# Tuning an antibody against a bacterial transporter

The target is a bacterial protein annotated as a transporter, and the sequence used here may be just one domain of it. The binding site is mostly helical, with a mix of hydrophobic, polar and charged side chains.

Target sequence: MEQQSKDPLHGKRLDAILEELVEYYNGFEKLGEQINIKCFTDNPSISSSLKFLRKTPWARTKVESLYLFVLRQKKRDKGN

Starting antibody Fv: VH: QITLKESGPTLVKPTQTLTLTCTFSGFSLSERGVGVSWIRQPPGKALEWLASIYSNDYISYNPSLKSRLTVTKDTSKNQVVLTMTNMDPVDTATYYCARMVHFYFNYWGQGTLVTVSS VL: DIQMTQSPSSLSTSVGDRVTITCRASQDISIFLAWYQQKPGKAPKLLIYDIDPLQSGVASRFSGSGSGTDFTFTISSLQPEDVATYFCQQYRSIPLTFGQGTKLEIK

The two are predicted to dock like this:
């Protein structure tokens, strides 16, 4: 999503995003299949992934895009 | 408000070097997460990505063309320049510059047709 | 390199019809797929990025779905101004690659 006037994740912590993604995909292995980066595939942890993502904007952007996609999927799956 | 425009020669002889300039407005390469890319389209064929340059000076080239391509920027002039060496008739195409965010292209120039022939 | 294969290559249908175009990636590209519209003699116009969000100013009749290797682009009710060629593009990895396109016409 292109940012023109608002950040749709304003106030959302990156560690919370990672924890939700790891839970949704049942682990770093499956998350790494979605975004193939070393911090998810080589001895991954929340802590090491946060360090990498905070200094790597393109990777953080992919993580945030995936998170927004997961939120949209959860809304569709809950269809009452 | 966001615009890009390609300028340069429209006819080039085989073996010559093509130089194209992208002049843009409504954004700056000092902005985070923004880049400018070059994409070409031979008549009636698919788009082919050539190169990208980001605000943080990250540059990427299509590996199949990397030895022939150079891209540079002048942030103060809002310009990006593509140089492509050893042009051949198969390089005849419309050349576009485009604003890149997250590796997709949200605004495009009108394109300039470059014909390579004797 | 990741090859993007579109189907159909061309499609002729009526105003008001639902249009579906598919794009298949040769490798898993996760959600990193965009759709473009290109009218004759014009530059492509971005319609959809990251599978399903619409670019600003794009009509709500356009939609996208899929993930991984199989993706679908839909026009819910075809309008005369939608006559164009439509392309997918992957941005999972370099080189960035595009589908060959689907030419959409009205009967």
């Amino acid at each position: 999503m292109e940012q023109q006037s608002k950040d749709p994740l304003h106030g959302k912590r990156l560690d919370a995003i990672l924890e939700e993604l790891v839970e949704y995909y049942n682990g770093f292995e499956k998350l790494g299949e979605q975004i193939n980066i070393k911090c998810f595939t080589d001895n991954p942890s929340i802590s090491s992934s946060l360090k990498f993502l905070r200094k790597t904007p393109w990777a953080r952007t992919k993580v945030e895009s995936l998170y927004l996609f997961v939120l949209r999927q959860k809304k569709r799956d809950k269809g009452n | 408000q966001i615009t890009l425009k390609e300028s340069g020669p429209t006819l080039v002889k085989p073996t010559q070097t093509l130089t194209l300039t992208c002049t843009f407005s409504g954004f700056s390469l000092s902005e985070r997460g923004v880049g400018v890319s070059w994409i070409r389209q031979p008549p009636g064929k698919a788009l082919e990505w050539l190169a990208s340059i980001y605000s943080n000076d990250y540059i990427s080239y299509n590996p199949s063309l990397k030895s022939r391509l150079t891209v540079t920027k002048d942030t103060s002039k809002n310009q990006v320049v593509l140089t492509m060496t050893n042009m051949d008739p198969v390089d005849t195409a419309t050349y576009y510059c485009a604003r890149m965010v997250h590796f997709y292209f949200n605004y495009w120039g009108q394109g300039t047709l470059v014909t390579v022939s004797s | 390199d990741i090859q993007m294969t579109q189907s159909p290559s061309s499609l002729s249908t009526s105003v008001g019809d639902r249009v579906t175009i598919t794009c298949r990636a040769s490798q898993d590209i996760s959600i990193f797929l965009a759709w473009y519209q290109q009218k004759p003699g014009k530059a492509p116009k971005l319609l959809i990025y990251d599978i399903d969000p619409l670019q600003s100013g794009v009509a709500s009749r356009f939609s996208g779905s899929g993930s991984g290797t199989d993706f679908t682009f839909t026009i819910s009710s075809l309008q005369p101004e939608d006559v164009a060629t439509y392309f997918c593009q992957q941005y999972r990895s370099i080189p960035l690659t595009f589908g060959q396109g689907t030419k959409l016409e009205i009967k």

All structures and binding effects here come from computation, not experiment. Antibody residues carry VH (heavy chain) or VL (light chain), and all others belong to the target. Numbering runs sequentially along each chain. Each step makes one or two swaps in the working design, the best so far, and is judged against it.

## 1. What do VL S30T and VL D50E do?

Result: The pair is predicted to diminish binding. In CDR-L1, VL S30 hydrogen-bonds to target Q34, while in CDR-L2, VL D50 bonds to S65 and, through a backbone contact, R72. The variant cannot be placed reliably. Both swaps conserve chemistry but add bulk, which may upset these bonds.

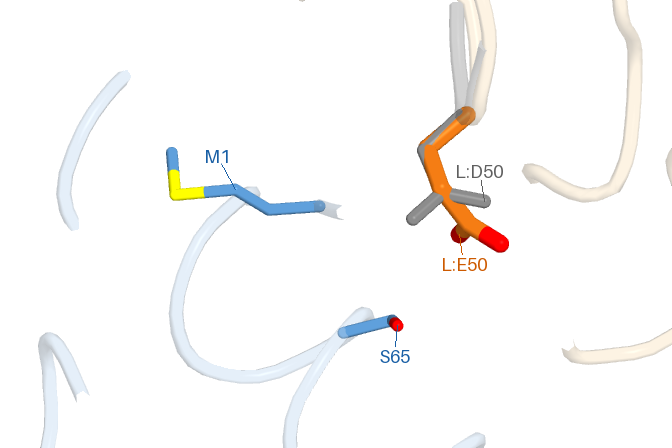
VL D50E overlaid on the earlier pose near M1 and S65, with the old side chain gray, the new orange and target residues blue. In every panel, a dashed line is a polar contact in that particular model; the text counts only contacts that most of the models share.

## 2. How do VH Y107R and VL D52S fare?

Result: Predicted affinity decreases. VH Y107, in CDR-H3, has no consistent partner, but VL D52, in CDR-L2, forms salt bridges with target R72 and R76. Losing that charge is a plausible cause, though the variant's pose is uncertain.

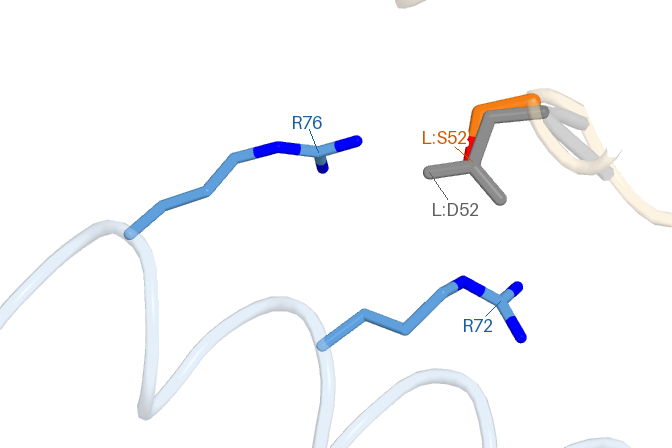
VL D52S overlaid on the earlier pose, beside target R72 and R76.

## 3. Does VH Y54W change anything?

Result: The predicted effect is neutral, so tyrosine stays. This CDR-H2 position has no stable contact beforehand, and the larger tryptophan only grazes target T61. A hydrogen bond appears between VH H102 and target S65, without evident benefit.

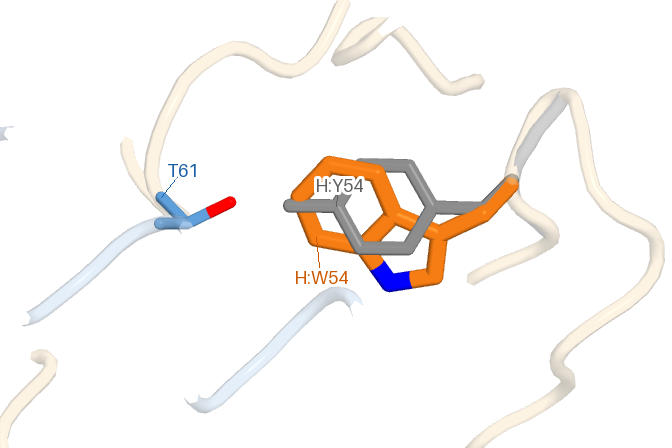
VH Y54W near target T61, with the old binder overlaid on the new pose.

## 4. What about VL I31W with VL R92N?

Result: The predicted effect is negative. VL I31, in CDR-L1, nestles against target S65, L66 and F69, while VL R92, in CDR-L3, makes backbone-mediated hydrogen bonds with E33 and K62. No dependable pose emerges to show what replaces these contacts.

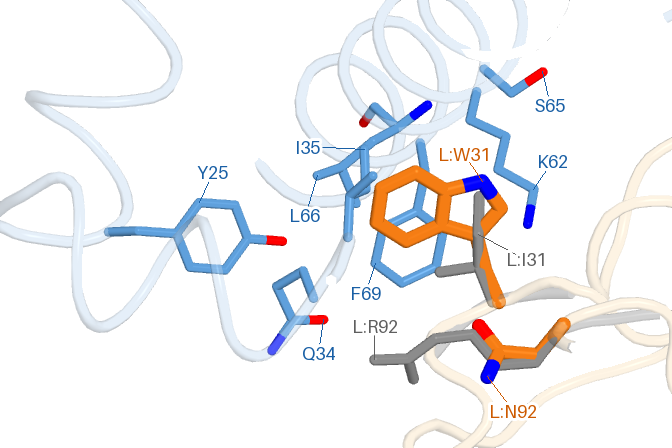
VL I31W and VL R92N overlaid on the earlier pose, near target K62, S65, L66 and F69.

## 5. And VL R92N alone?

Result: This swap is predicted to boost binding and joins the working design. Asparagine gives up the bond to target E33, keeps the backbone bond with K62 and gains another hydrogen bond to that lysine. A neutral amide may suit a positive neighbour better than arginine does. This also implicates VL I31W in step 4, perhaps through crowding.

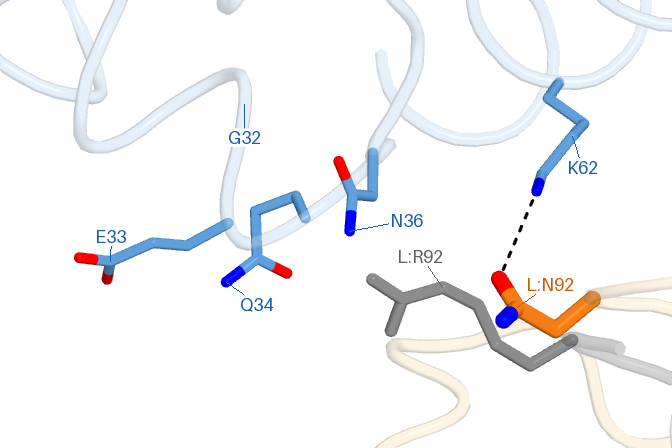
VL R92N with target E33, Q34 and K62.

## 6. What does VL S56Q do?

Result: Predicted affinity is essentially unchanged, and serine stays. Neither residue engages the target steadily from this CDR-L2 position, which probably explains the indifference.

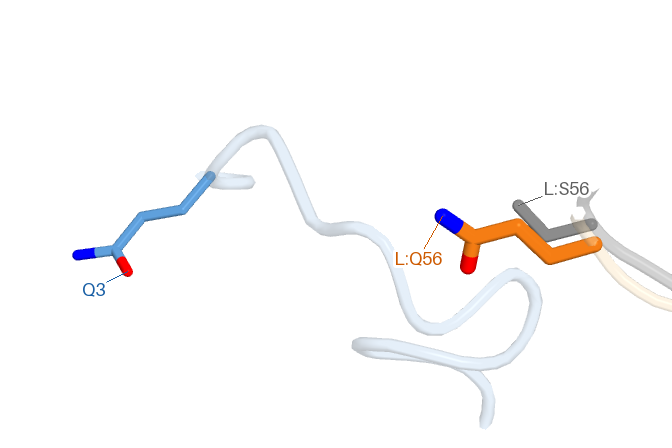
VL S56Q with target Q3.

## 7. How does VL S30Q compare?

Result: Predicted affinity decreases sharply. Serine rests against target Q34 and hydrogen-bonds to it, whereas the glutamine variant has no trustworthy pose. Glutamine is also polar, so its extra length is the likelier problem.

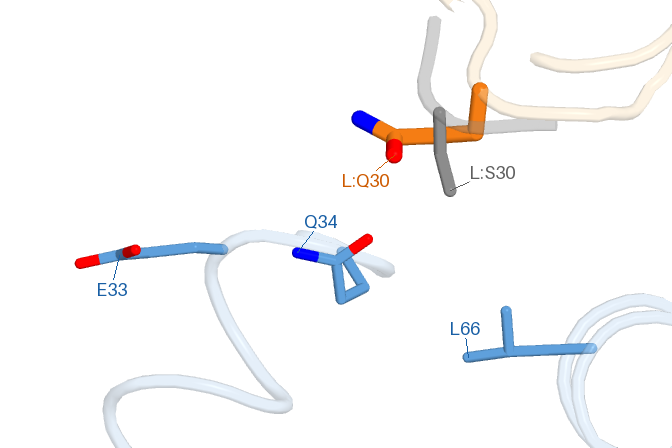
VL S30Q with target E33, Q34 and L66.

## 8. What happens with VH N56E and VH F103L?

Result: Predicted affinity increases greatly, and both swaps are kept. In CDR-H2, VH E56 lies against target P57, which asparagine only brushes. In CDR-H3, VH L103 retains phenylalanine's contact with target W58 and adds K62.

Elsewhere, VH Y54 and VH Y58 settle onto P57, and VH R32 gains a salt bridge with E64. The heavy chain seems to seat more closely, though neither swap can be credited alone.

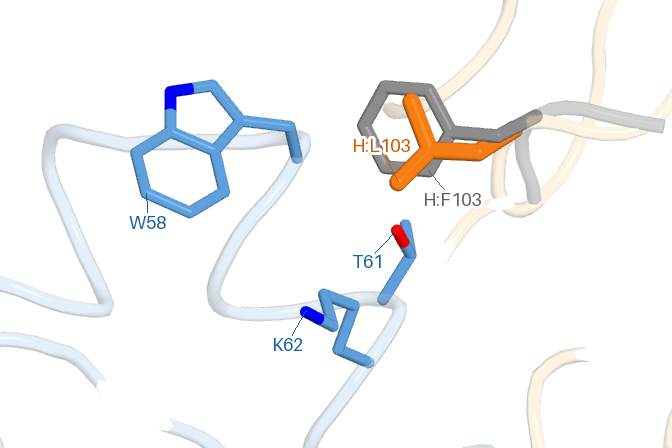
VH F103L with target W58, T61 and K62.

## 9. Where do VL F32W and VL D50N lead?

Result: The predicted effect is strongly negative. In CDR-L1, tryptophan keeps phenylalanine's contacts with target I35 and K62, reaches S65 and L66, and bonds to the Q34 backbone. VL N50 preserves aspartate's hydrogen bonds but lacks its charge. Meanwhile, the E64 salt bridge disappears, and VH Y54 and VH Y58 leave P57. Local gains may come at the heavy chain's expense.

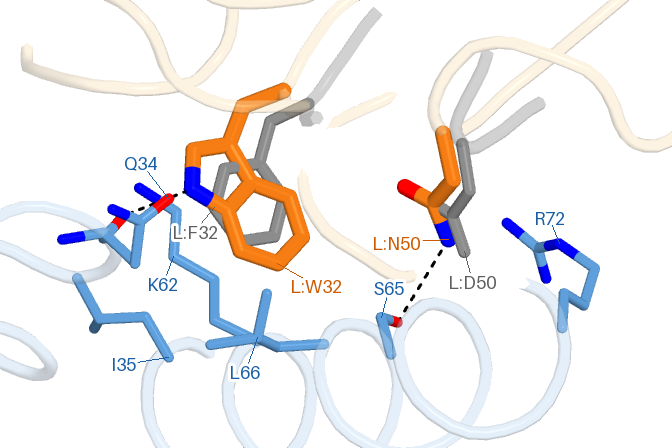
VL F32W and VL D50N with target Q34, I35, K62, S65 and R72.

## 10. What if VH Y54W accompanies VH H102T?

Result: Predicted affinity holds about level, so neither is adopted. Tryptophan covers target P57 and W58, as tyrosine now does. In CDR-H3, threonine drops histidine's hydrogen bonds to T61 and S65 but touches T61 and K62. The E64 salt bridge and the contact of VH L103 with K62 also vanish. The contacts do not explain why this costs so little.

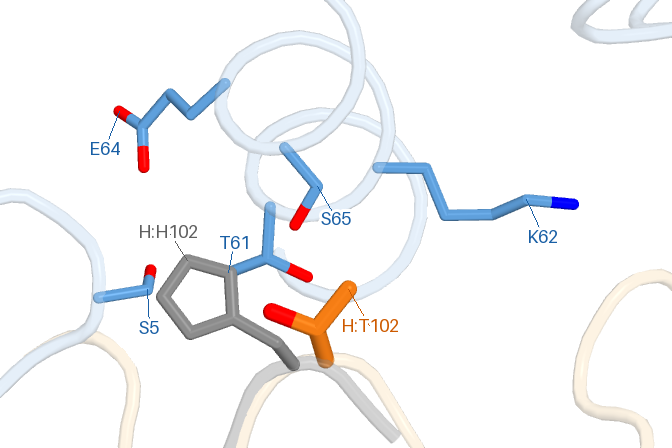
VH H102T with target T61, K62, E64 and S65.

## 11. How about VH H102N with VL D52Y?

Result: Together they are predicted to diminish binding substantially. VH N102 still touches target T61 but lacks histidine's hydrogen bonds. VL Y52 trades the salt bridges for packing against F69 and R72 and a hydrogen bond to Q73, while VL D50 loses its R72 bond. The new packing may be poor compensation for the lost polar interactions.

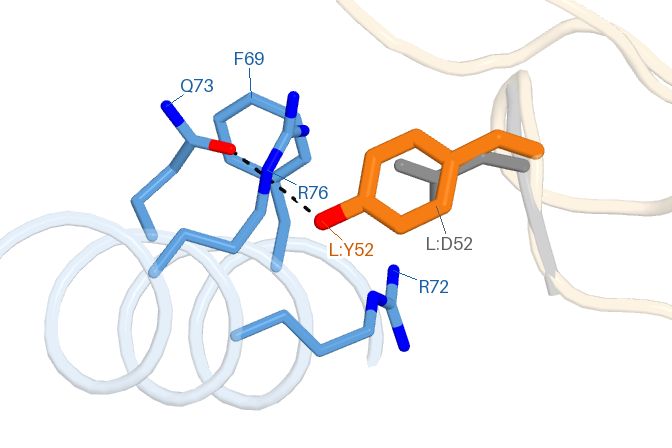
VL D52Y with target F69, R72, Q73 and R76.

## 12. What follows from VH Y58H and VL P53L?

Result: Predicted affinity decreases steeply. VH Y58, in CDR-H2, lies against target P57 and W58 and hydrogen-bonds to the latter, but histidine holds neither. In CDR-L2, leucine contacts R72 as proline does. The pose shifts, separating VH Y54 from P57 and VH R32 from E64. A smaller, more polar ring or a loop loosened without proline could be responsible.

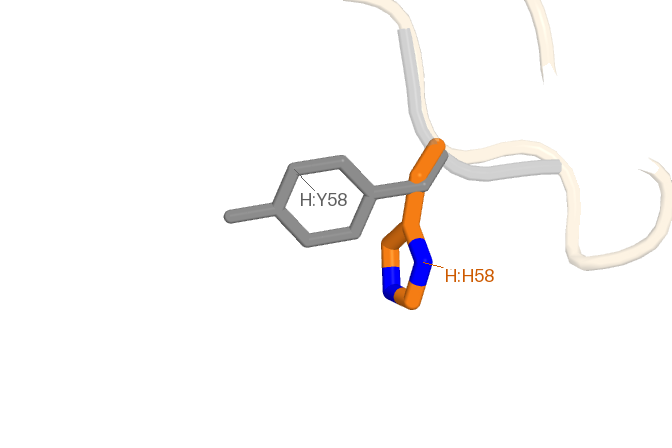
VH Y58H, with the old binder overlaid on the new pose and no target residue close enough to draw.

## 13. What is the effect of VL D52R?

Result: The predicted effect is heavily negative. Aspartate's salt bridges to target R72 and R76 give way to a positive charge pressed against R76, and VL D50 loses its bonds to S65 and R72. This single swap suggests that charge matching matters here.

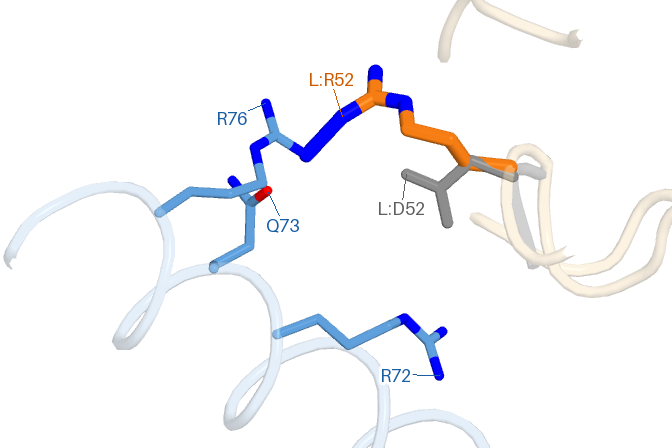
VL D52R with target R72, Q73 and R76.

## 14. How do VH Y58F and VL Y91N perform?

Result: The predicted effect is positive, and both enter the working design. VH F58 stays against target P57 and W58 without tyrosine's hydrogen bond, suggesting that the ring is what counts. In CDR-L3, VL N91 only skims K62, like the tyrosine it replaces. These contacts leave the gain unexplained.

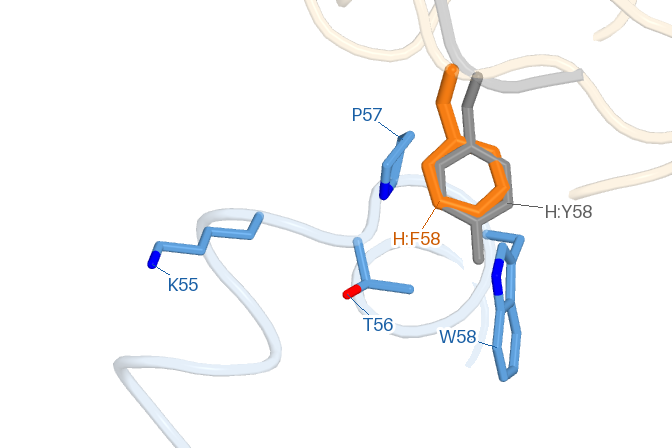
VH Y58F with target K55, T56, P57 and W58.

## 15. What comes of VL I31Y and VL N91D?

Result: The pair is predicted to diminish binding severely. Beforehand, VL I31 fits against target L66 and F69, and VL N91 lightly touches K62. The variant's placement is unreliable. As in step 4, an aromatic ring may be too bulky to replace isoleucine, although the new aspartate could contribute.

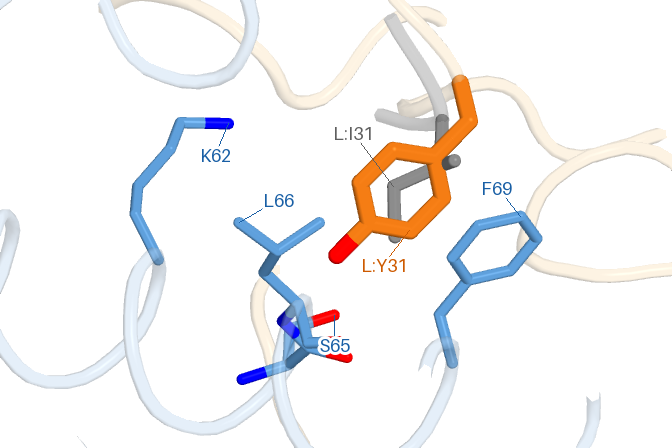
VL I31Y with target K62, S65, L66 and F69.

## 16. What about VL D52S with VL N92G?

Result: Predicted affinity decreases markedly. VL S52 loses the salt bridges and scarcely reaches target R72. VL G92, having no side chain, keeps only the backbone bond with K62. Each swap removes polar contact with a basic residue, so both may contribute.

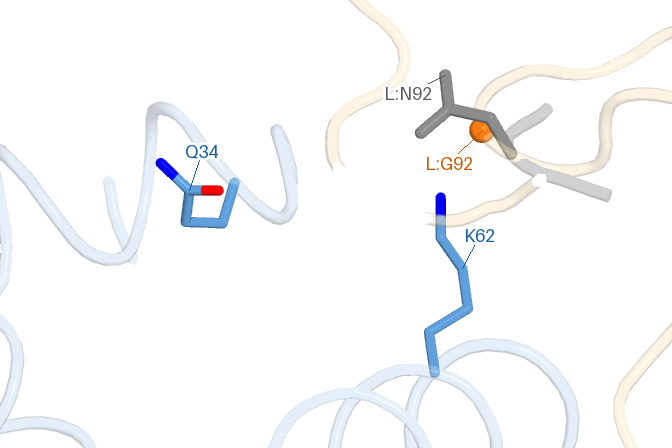
VL N92G with target Q34 and K62.

## 17. How do VH F58D and VL P53R compare?

Result: The predicted effect is strongly negative. VH D58 merely brushes target K55 and P57, giving up the ring's packing against P57 and W58. VL R53 still contacts R72 but brings like charges together. VH Y54 also leaves P57, and VH H102 loses its hydrogen bonds. Lost packing and repulsion are both plausible causes.

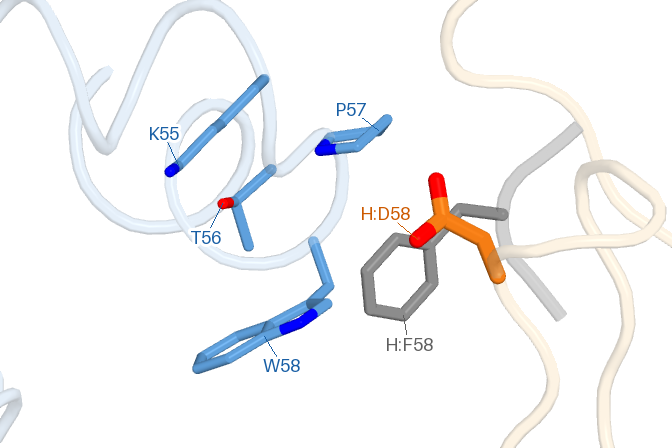
VH F58D with target K55, T56, P57 and W58.

## The best design

The design from step 14 is the best overall, with predicted affinity far above the start. It carries VH N56E, VH Y58F, VH F103L, VL Y91N and VL R92N.

Final sequence: VH: QITLKESGPTLVKPTQTLTLTCTFSGFSLSERGVGVSWIRQPPGKALEWLASIYSEDFISYNPSLKSRLTVTKDTSKNQVVLTMTNMDPVDTATYYCARMVHLYFNYWGQGTLVTVSS VL: DIQMTQSPSSLSTSVGDRVTITCRASQDISIFLAWYQQKPGKAPKLLIYDIDPLQSGVASRFSGSGSGTDFTFTISSLQPEDVATYFCQQNNSIPLTFGQGTKLEIK

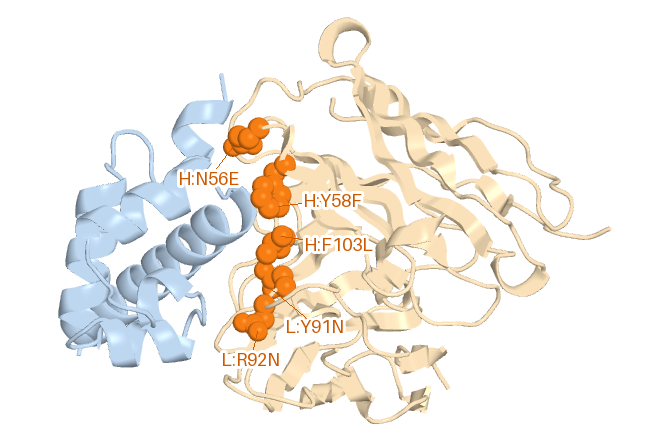
The final complex, with the target pale blue, the antibody pale orange and side chains that differ from the start as orange spheres.

## What this target wants

Around target P57 and W58, the predictions favor close packing, supplied by aromatic VH Y54 and VH F58 together with VH E56 and hydrophobic VH L103. VH H102 hydrogen-bonds to T61 and S65, though threonine is tolerated there alongside VH Y54W.

On the light chain, they favor small, polar VL S30 against Q34, aliphatic VL I31 against L66 and F69, and aromatic VL F32 against I35 and K62. The target's basic residues are best met by a neutral amide, VL N92, at K62 and by acidic VL D52 at R72 and R76, flanked by VL D50 and VL P53.

The clearest things to avoid are a long side chain in place of VL S30 and a positive charge in place of VL D52. Paired swaps also argue, less directly, against aromatics replacing VL I31, neutralizing either CDR-L2 aspartate, enlarging VL F32, replacing VL P53, or exchanging VH F58 for a smaller polar residue.